Side-chain substitutions in a minibinder against a DUF4258 domain-containing protein

The target is a DUF4258 domain-containing protein, or possibly one domain of it: MDPVILASARKHGIEDTDMLHAYRNPIRVFQADDLVMLIGADETGRLLEVGVVAGDGVEFIVHAMAARPRFLERP

The starting design is a minibinder of 78 residues: LPKFDTSSLSPFGKKLVAKFRNIVENEPIVTIADIASVANEYPEELKKADDEEEYFEQLKDLARVIKIMLPMLKAKNQ

Predicted starting complex, target first:
Amino acid sequence: MDPVILASARKHGIEDTDMLHAYRNPIRVFQADDLVMLIGADETGRLLEVGVVAGDGVEFIVHAMAARPRFLERP
Amino acid sequence: LPKFDTSSLSPFGKKLVAKFRNIVENEPIVTIADIASVANEYPEELKKADDEEEYFEQLKDLARVIKIMLPMLKAKNQ
């Protein structure tokens, strides 16, 4: 149900509740090999990028920070 | 345990997979918490990457490590 939050995800000081909100409500999803990058809003409406690894019914959040412009741009 | 291909991992990633394999082979009870404990060794390696591109590559390496450790745990629990 809840993903496992790793120390690497906390590096940028994002609160667990905010990264979970973005994780549950993604507006964009990118696949980079085994890493899934989600863009979603935190509980205050700020956009986060959240990196996820999933397998065998388990999901890990390995990265979370304020979304960088390159992930928000279209072309 | 089945053999798992680690050829795509960094040297550090290979070390972590080997560490987790040893845990699986020698400990009577292994859980998702053990995967997290091993994976949580990665932040010190990530701190060495000040370049955004290198950081992202190392994050992908961590993802590969986790994707290998998960089936090792599943195989032990069979």
């Amino acid at each position: 149900m809840d993903p496992v939050i790793l120390a690497s995800a906390r590096k940028h000081g994002i609160e667990d509740t905010d990264m979970l909100h973005a994780y549950r409500n993604p507006i964009r999803v990118f696949q980079a090999d085994d890493l899934v990058m989600l863009i979603g809003a935190d509980e205050t409406g700020r956009l986060l990028e959240v990196g996820v690894v999933a397998g065998d019914g388990v999901e890990f959040i390995v990265h979370a920070m304020a979304a960088r412009p390159r992930f928000l741009e279209r072309p | 345990l089945p053999k798992f291909d680690t050829s795509s991992l960094s040297p550090f990633g290979k070390k972590l997979v080997a560490k987790f394999r040893n845990i699986v082979e020698n400990e009577p009870i292994v859980t998702i918490a053990d995967i997290a404990s091993v994976a949580n060794e990665y932040p010190e390696e990530l701190k060495k990457a000040d370049d955004e591109e290198e950081y992202f590559e190392q994050l992908k390496d961590l993802a590969r490590v986790i994707k290998i450790m998960l089936p090792m745990l599943k195989a032990k629990n069979q």

All structures and effects on binding described here are computed, and none has been measured.

The first mutant carries Pro43Tyr in the binder's second helix, where proline rests against target Ala7 and Ser8. The mutation is predicted to be advantageous, and this becomes the best design so far. Tyrosine keeps both contacts and reaches target Lys11, so it probably helps by covering more of the target helix.

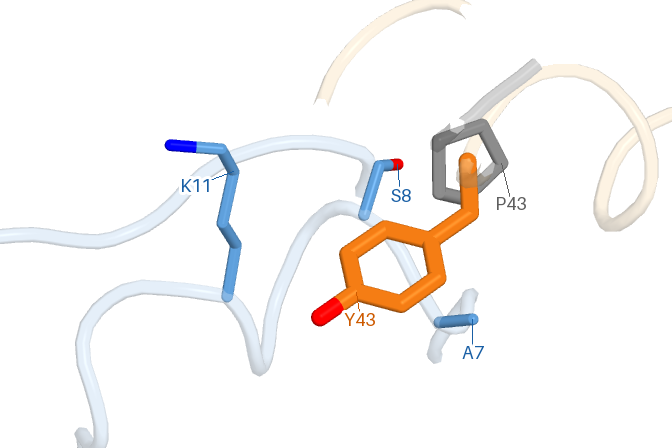
Pro43Tyr beside target Ala7, Ser8 and Lys11, with the old side chain gray, the new one orange and target residues blue. Here and below, any dashes link polar atoms that lie close in one sampled model; some don't hold up in repeat predictions, and the text doesn't count them.

Glu52Gln and Lys67His both alter the third helix. Glu52 grazes target Arg68 in this comparison, while Lys67 meets target Asp34 and Val53 and hydrogen-bonds to the Ala54 backbone. The modelled interaction is about the same, and the pair is set aside, since only improvements are carried forward. Histidine preserves the lysine's contacts and adds a hydrogen bond to Asp34, and glutamine remains marginal, which may explain the even result.

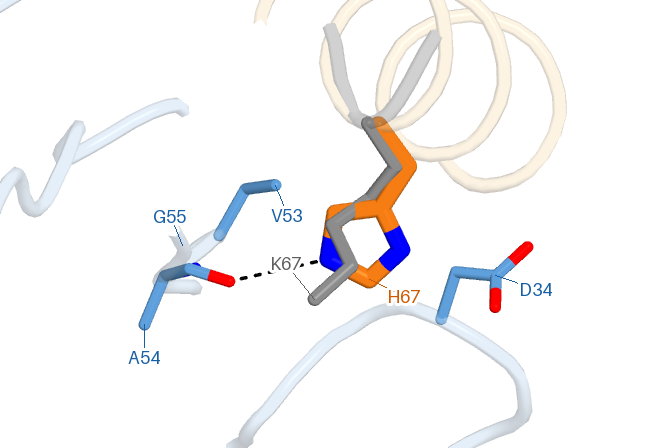
Lys67His with target Asp34, Val53, Ala54 and Gly55.

Val24Leu changes a first-helix residue with no lasting target contact, and Pro71Arg a third-helix residue that brushes target Asp56. The pair is predicted to be tolerated and is not kept. Neither new side chain engages the target further. Binder Lys74 gains a salt bridge to target Asp56, perhaps offset by contacts lost at binder Leu59 and Lys60.

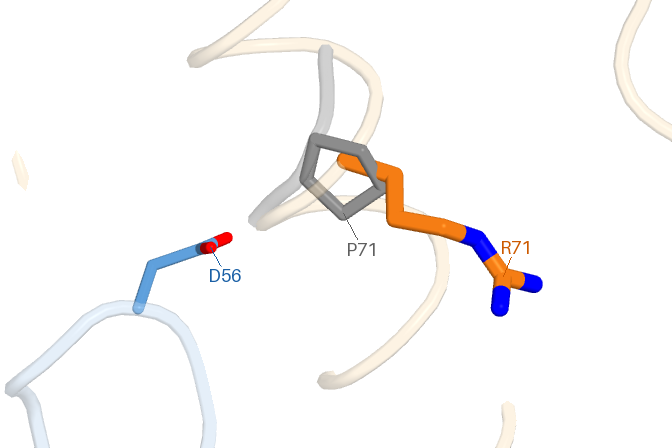
Pro71Arg near target Asp56.

The next mutant combines Arg64Lys, at a residue lightly touching target Asp33 and Asp34, with Lys67Met, at the lysine bonded to target Ala54. Predicted binding hardly moves. Methionine stays against target Asp34 and Val53 without the backbone hydrogen bond, suggesting that this bond is dispensable.

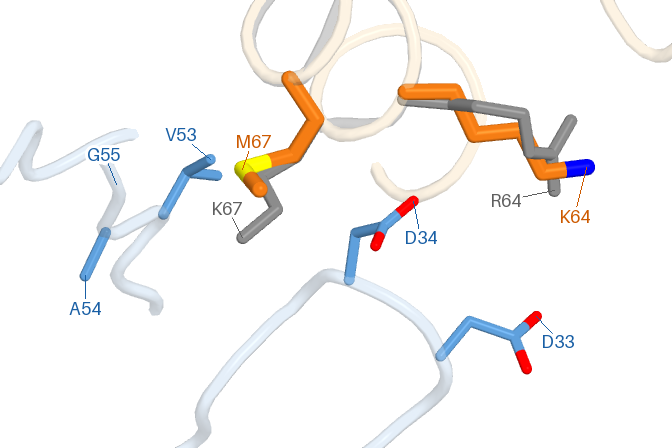
Lys67Met and Arg64Lys with target Asp33, Asp34, Val53 and Ala54.

Phe56Asp and Lys60Ile sit one turn apart on the third helix. The phenylalanine lies against target Ala32 and Leu35, and the lysine forms a salt bridge with target Asp33. The modelled interaction gets stronger, and both mutations join Tyr43 in the best design so far. Binder Asp56 now pairs with target Arg68 and Arg70, Ile60 covers target Ala32 and Asp33, and binder Arg64 also settles against Asp33. An acid plausibly suits the two arginines while isoleucine takes over some nonpolar contact, although neither mutation can be credited alone.

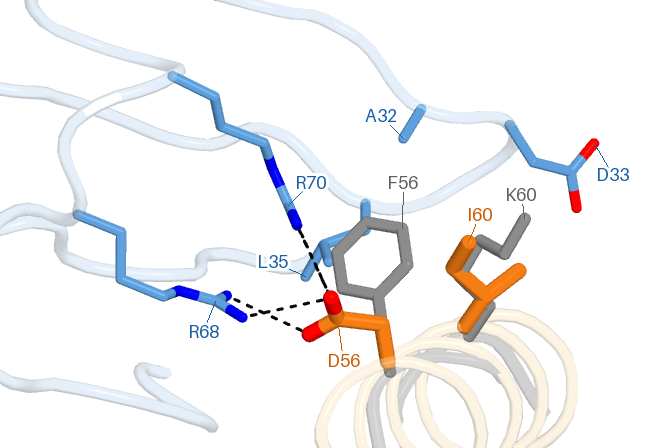
Phe56Asp and Lys60Ile among target Ala32, Asp33, Leu35, Arg68 and Arg70.

Ile35Glu, in the second helix, and Ile66Leu, in the third, replace two residues that contact target Phe60, with Ile66 also meeting target Val53. Together they are predicted to be damaging and are dropped. Both new residues retain those contacts, and leucine adds target Leu6, but binder Leu70 loses target Gly55. Placing a carboxylate against an aromatic ring is a likely cost, though the leucine may contribute.

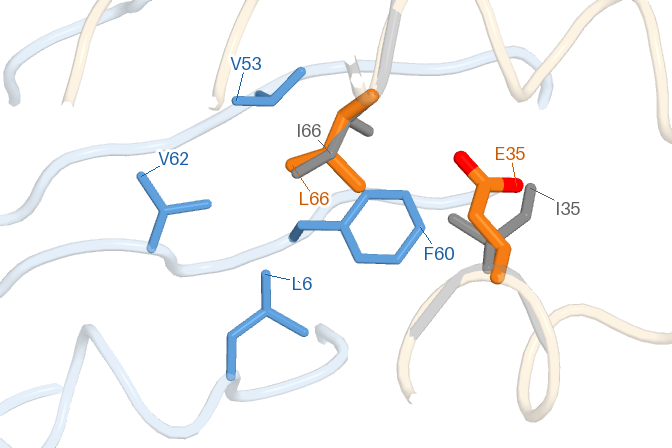
Ile66Leu and Ile35Glu with target Leu6, Val53, Phe60 and Val62.

Pro28Ser, in a binder loop without stable target contact, is paired with Pro71Arg at the fringe of target Asp56. The modelled interaction is essentially unchanged. Neither replacement holds on to the target, and the salt bridge from binder Lys74 to target Asp56 reappears without evident benefit.

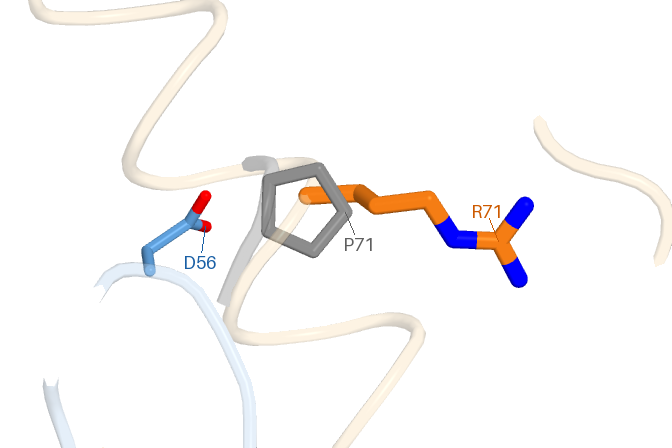
Pro71Arg and target Asp56.

Tyr43Ile replaces the ring lying on target Ala7 and Lys11, while Lys67Tyr replaces the lysine spanning target Asp34, Val53 and Ala54. Both together are predicted to be tolerated, with no gain. Isoleucine meets target Ala7, Ser8 and Lys11, so position 43 may not need a ring. Tyr67 retains only Asp34, again suggesting an undemanding position.

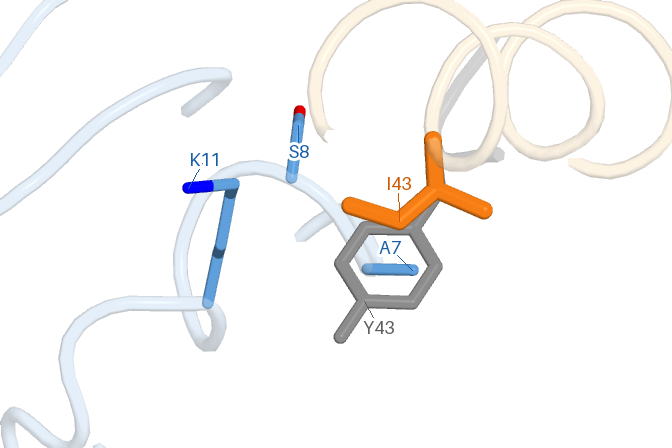
Tyr43Ile against target Ala7, Ser8 and Lys11.

Ile32Lys alters a second-helix residue that contacts target Val58 and Phe60. The modelled interaction gets neither stronger nor weaker. Lysine keeps Val58 and exchanges Phe60 for target Val4, while binder Leu70 also reaches Val58. The lysine's long hydrocarbon stem probably stands in for isoleucine.

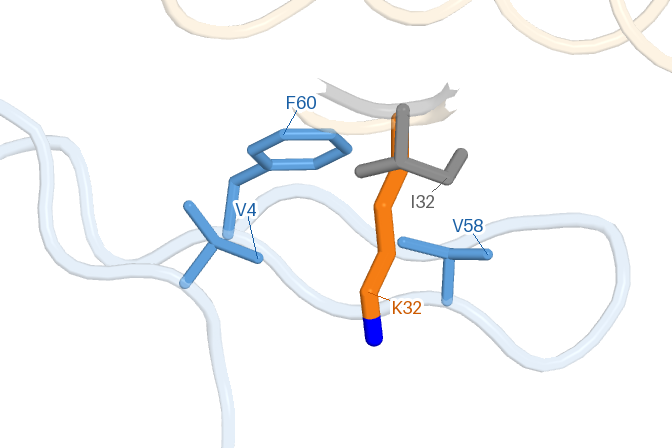
Ile32Lys with target Val4, Val58 and Phe60.

Asn40Glu and Leu59Glu introduce two acids. Asn40, in the second helix, hydrogen-bonds to the backbone of target Ala7, and Leu59, in the third, nestles among target Leu35, Val62 and His63. The modelled interaction gets weaker. Glu40 keeps a backbone bond and adds target Leu6. Glu59 hydrogen-bonds to His63 but leaves Leu35 and Val62, and binder Tyr55 loses target His12 and His63. These losses point to charge in a largely nonpolar site at position 59, although the pairing prevents a firm assignment.

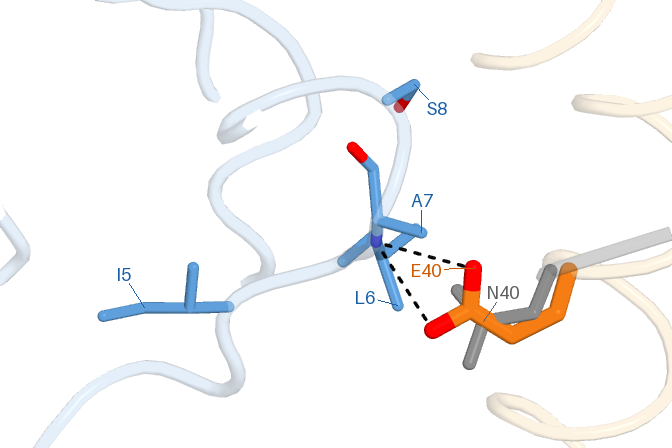
Asn40Glu alongside target Ile5, Leu6, Ala7 and Ser8.

Ile35Arg and Asn40Val change the residues that meet target Phe60 and the Ala7 backbone, respectively. This mutant is predicted to be severely damaging. Arginine finds no lasting contact, valine only skims Ala7, and binder Ile32 loses target Val58. Valine has no side-chain group for hydrogen bonding, so the second helix appears to lose a polar and a nonpolar anchor at once.

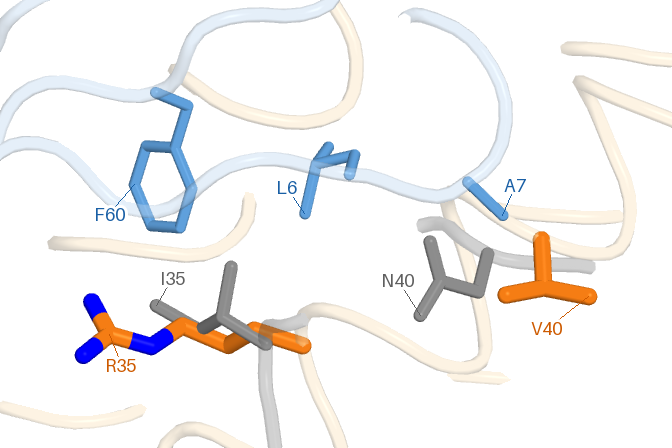
Asn40Val and Ile35Arg with target Leu6, Ala7 and Phe60.

Pro71Lys, made alone, replaces the proline that grazes target Asp56. It is predicted to be neutral. The new lysine makes no persistent contact, and the bridge from binder Lys74 to target Asp56 again seems to add little, as is common for exposed ion pairs.

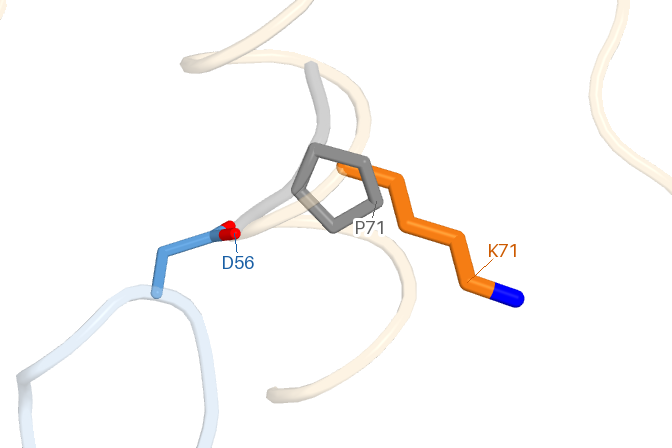
Pro71Lys near target Asp56.

Ile35Val shortens the side chain on target Phe60, accompanied by Pro71Arg beside target Asp56. The modelled interaction holds level. Arginine stays clear of the target while valine still reaches Phe60, suggesting that a smaller nonpolar residue suffices at position 35.

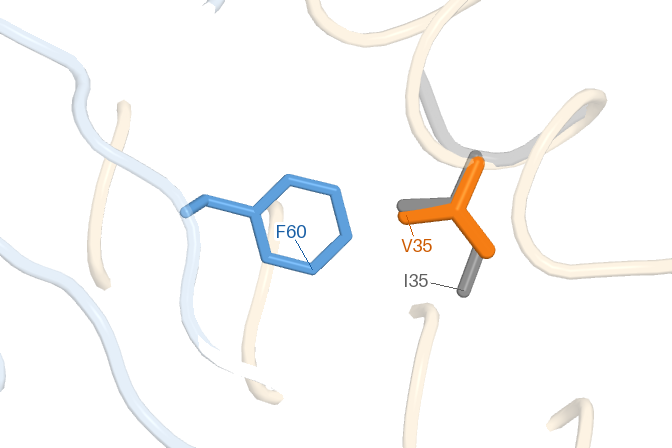
Ile35Val against target Phe60.

Ala39Phe enlarges a second-helix residue just touching target Leu6, and Leu59Phe enlarges the one among target Leu35, Val62 and His63. The modelled interaction gets much weaker. Phe39 reaches target Leu6 and Phe60, and Phe59 trades Val62 for target Met37. Some contacts form elsewhere, but binder Ile32, Glu52 and Ile60 lose their links to target Phe60, Arg68 and Asp33, respectively. One or both rings may be too bulky for the helices to seat as before.

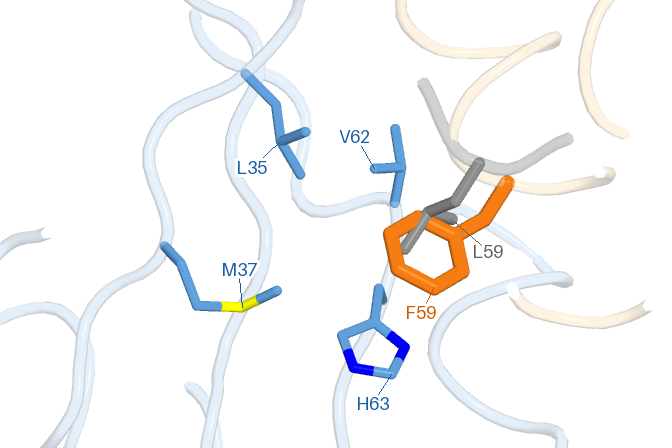
Leu59Phe among target Leu35, Met37, Val62 and His63.

Lys47Arg changes a second-helix residue in glancing contact with target Lys11. The exchange is predicted to be tolerated. Arginine is equally peripheral and has the same charge, which probably explains the lack of effect.

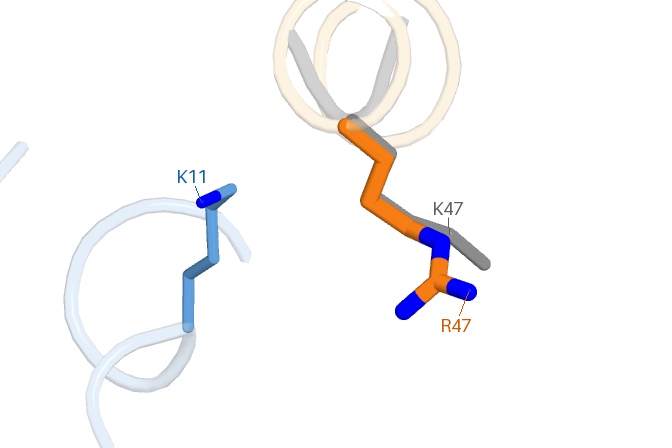
Lys47Arg near target Lys11.

Asn40His replaces the hydrogen-bond partner of target Ala7, and Ile60Pro the residue covering target Ala32 and Asp33. The predicted damage is large. Histidine merely brushes Ala7, and proline makes no stable contact. Despite new polar contacts elsewhere, binder Glu52 and Asp56 lose their bridges to target Arg68 and Arg70, respectively, and binder Leu62 leaves target Val62. Proline may distort the third helix, compounding the lost bond at position 40.

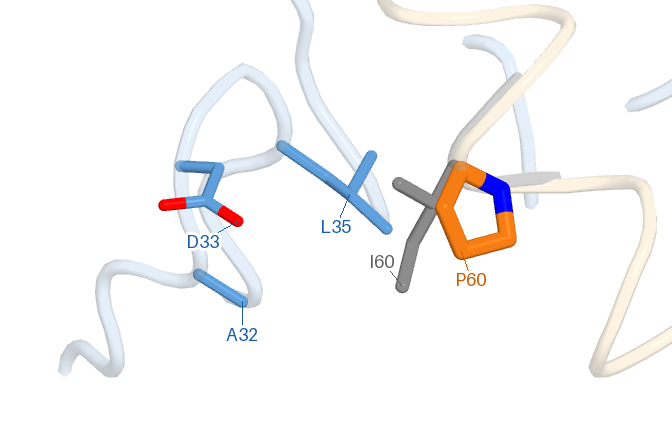
Ile60Pro with target Ala32, Asp33 and Leu35.

Tyr43Phe removes the hydroxyl from the ring on target Ala7 and Lys11. Predicted binding stays about the same. Phenylalanine contacts both residues and target Ser8, so the hydroxyl appears unnecessary.

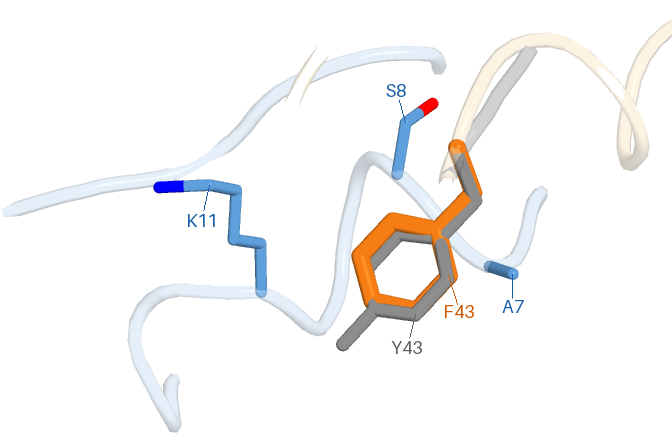
Tyr43Phe beside target Ala7, Ser8 and Lys11.

Pro28Ser in the loop and Glu45Asp in the second helix affect residues with no sustained target contact. The combination is predicted to be damaging. Neither replacement engages the target, so the contacts do not explain the result. Because Pro28Ser is tolerated in another pairing, aspartate's poorer helix propensity is one possible cause.

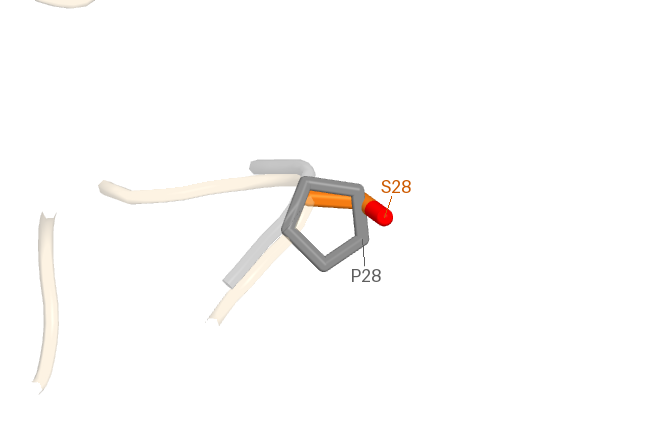
Pro28Ser, with no target residue near enough to be drawn.

Ile60Leu, at the residue on target Ala32 and Asp33, is combined with Pro71Arg at the edge of target Asp56. The mutant is predicted to be tolerated and is not retained. Arginine does not engage, while leucine keeps Ala32 and exchanges Asp33 for target Leu35, apparently an equivalent fit.

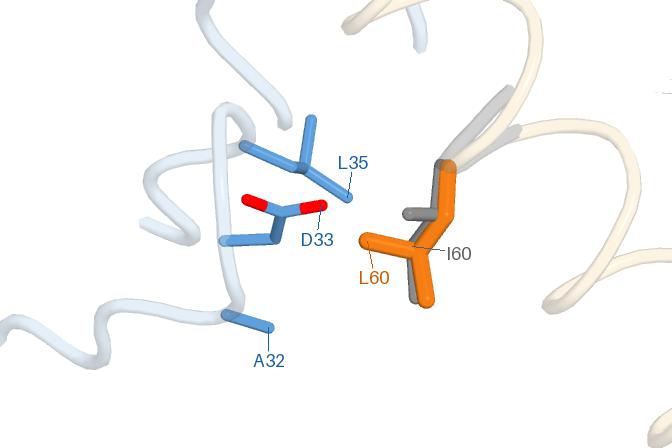
Ile60Leu with target Ala32, Asp33 and Leu35.

The best design overall carries Pro43Tyr, Phe56Asp and Lys60Ile, has a confidently modelled interface and is predicted to bind far better than the start: LPKFDTSSLSPFGKKLVAKFRNIVENEPIVTIADIASVANEYYEELKKADDEEEYDEQLIDLARVIKIMLPMLKAKNQ

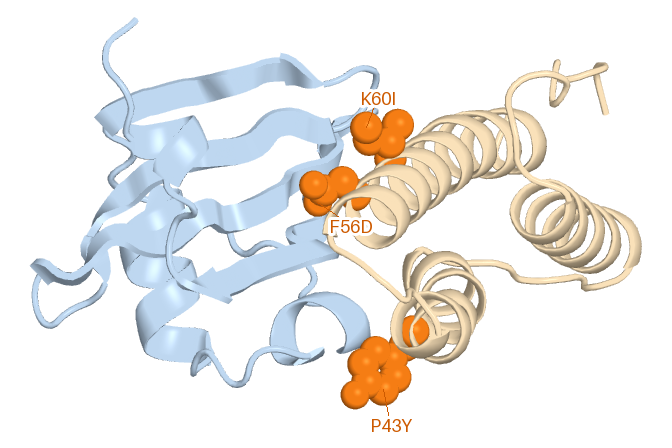
The final complex, with the target pale blue, the binder pale orange and side chains that differ from the start as orange spheres.

The predictions favor a binder that covers the target's strands with moderately sized nonpolar side chains: leucine at 59 against target Leu35, Val62 and His63, and isoleucine or valine at 35, together with Ile66 and Leu70, around target Phe60. Along the target's first helix, they favor Asn40 bonded to the Ala7 backbone and a residue at 43 that reaches target Lys11, whether tyrosine, phenylalanine or isoleucine. Nearby, binder Tyr55 hydrogen-bonds to target His63. Acids at binder positions 52 and 56 complement target Arg68 and Arg70, with the aspartate at 56 favored in combination with isoleucine or leucine at 60.

Binder positions 32, 47, 64, 67 and 71 accept the substitutions tried without predicted gain. The models argue against charge at 35 or 59, phenylalanines at 39 and 59 together, replacement of Asn40, proline at 60 and possibly aspartate at 45, although each of these cautions rests on mutations made in pairs.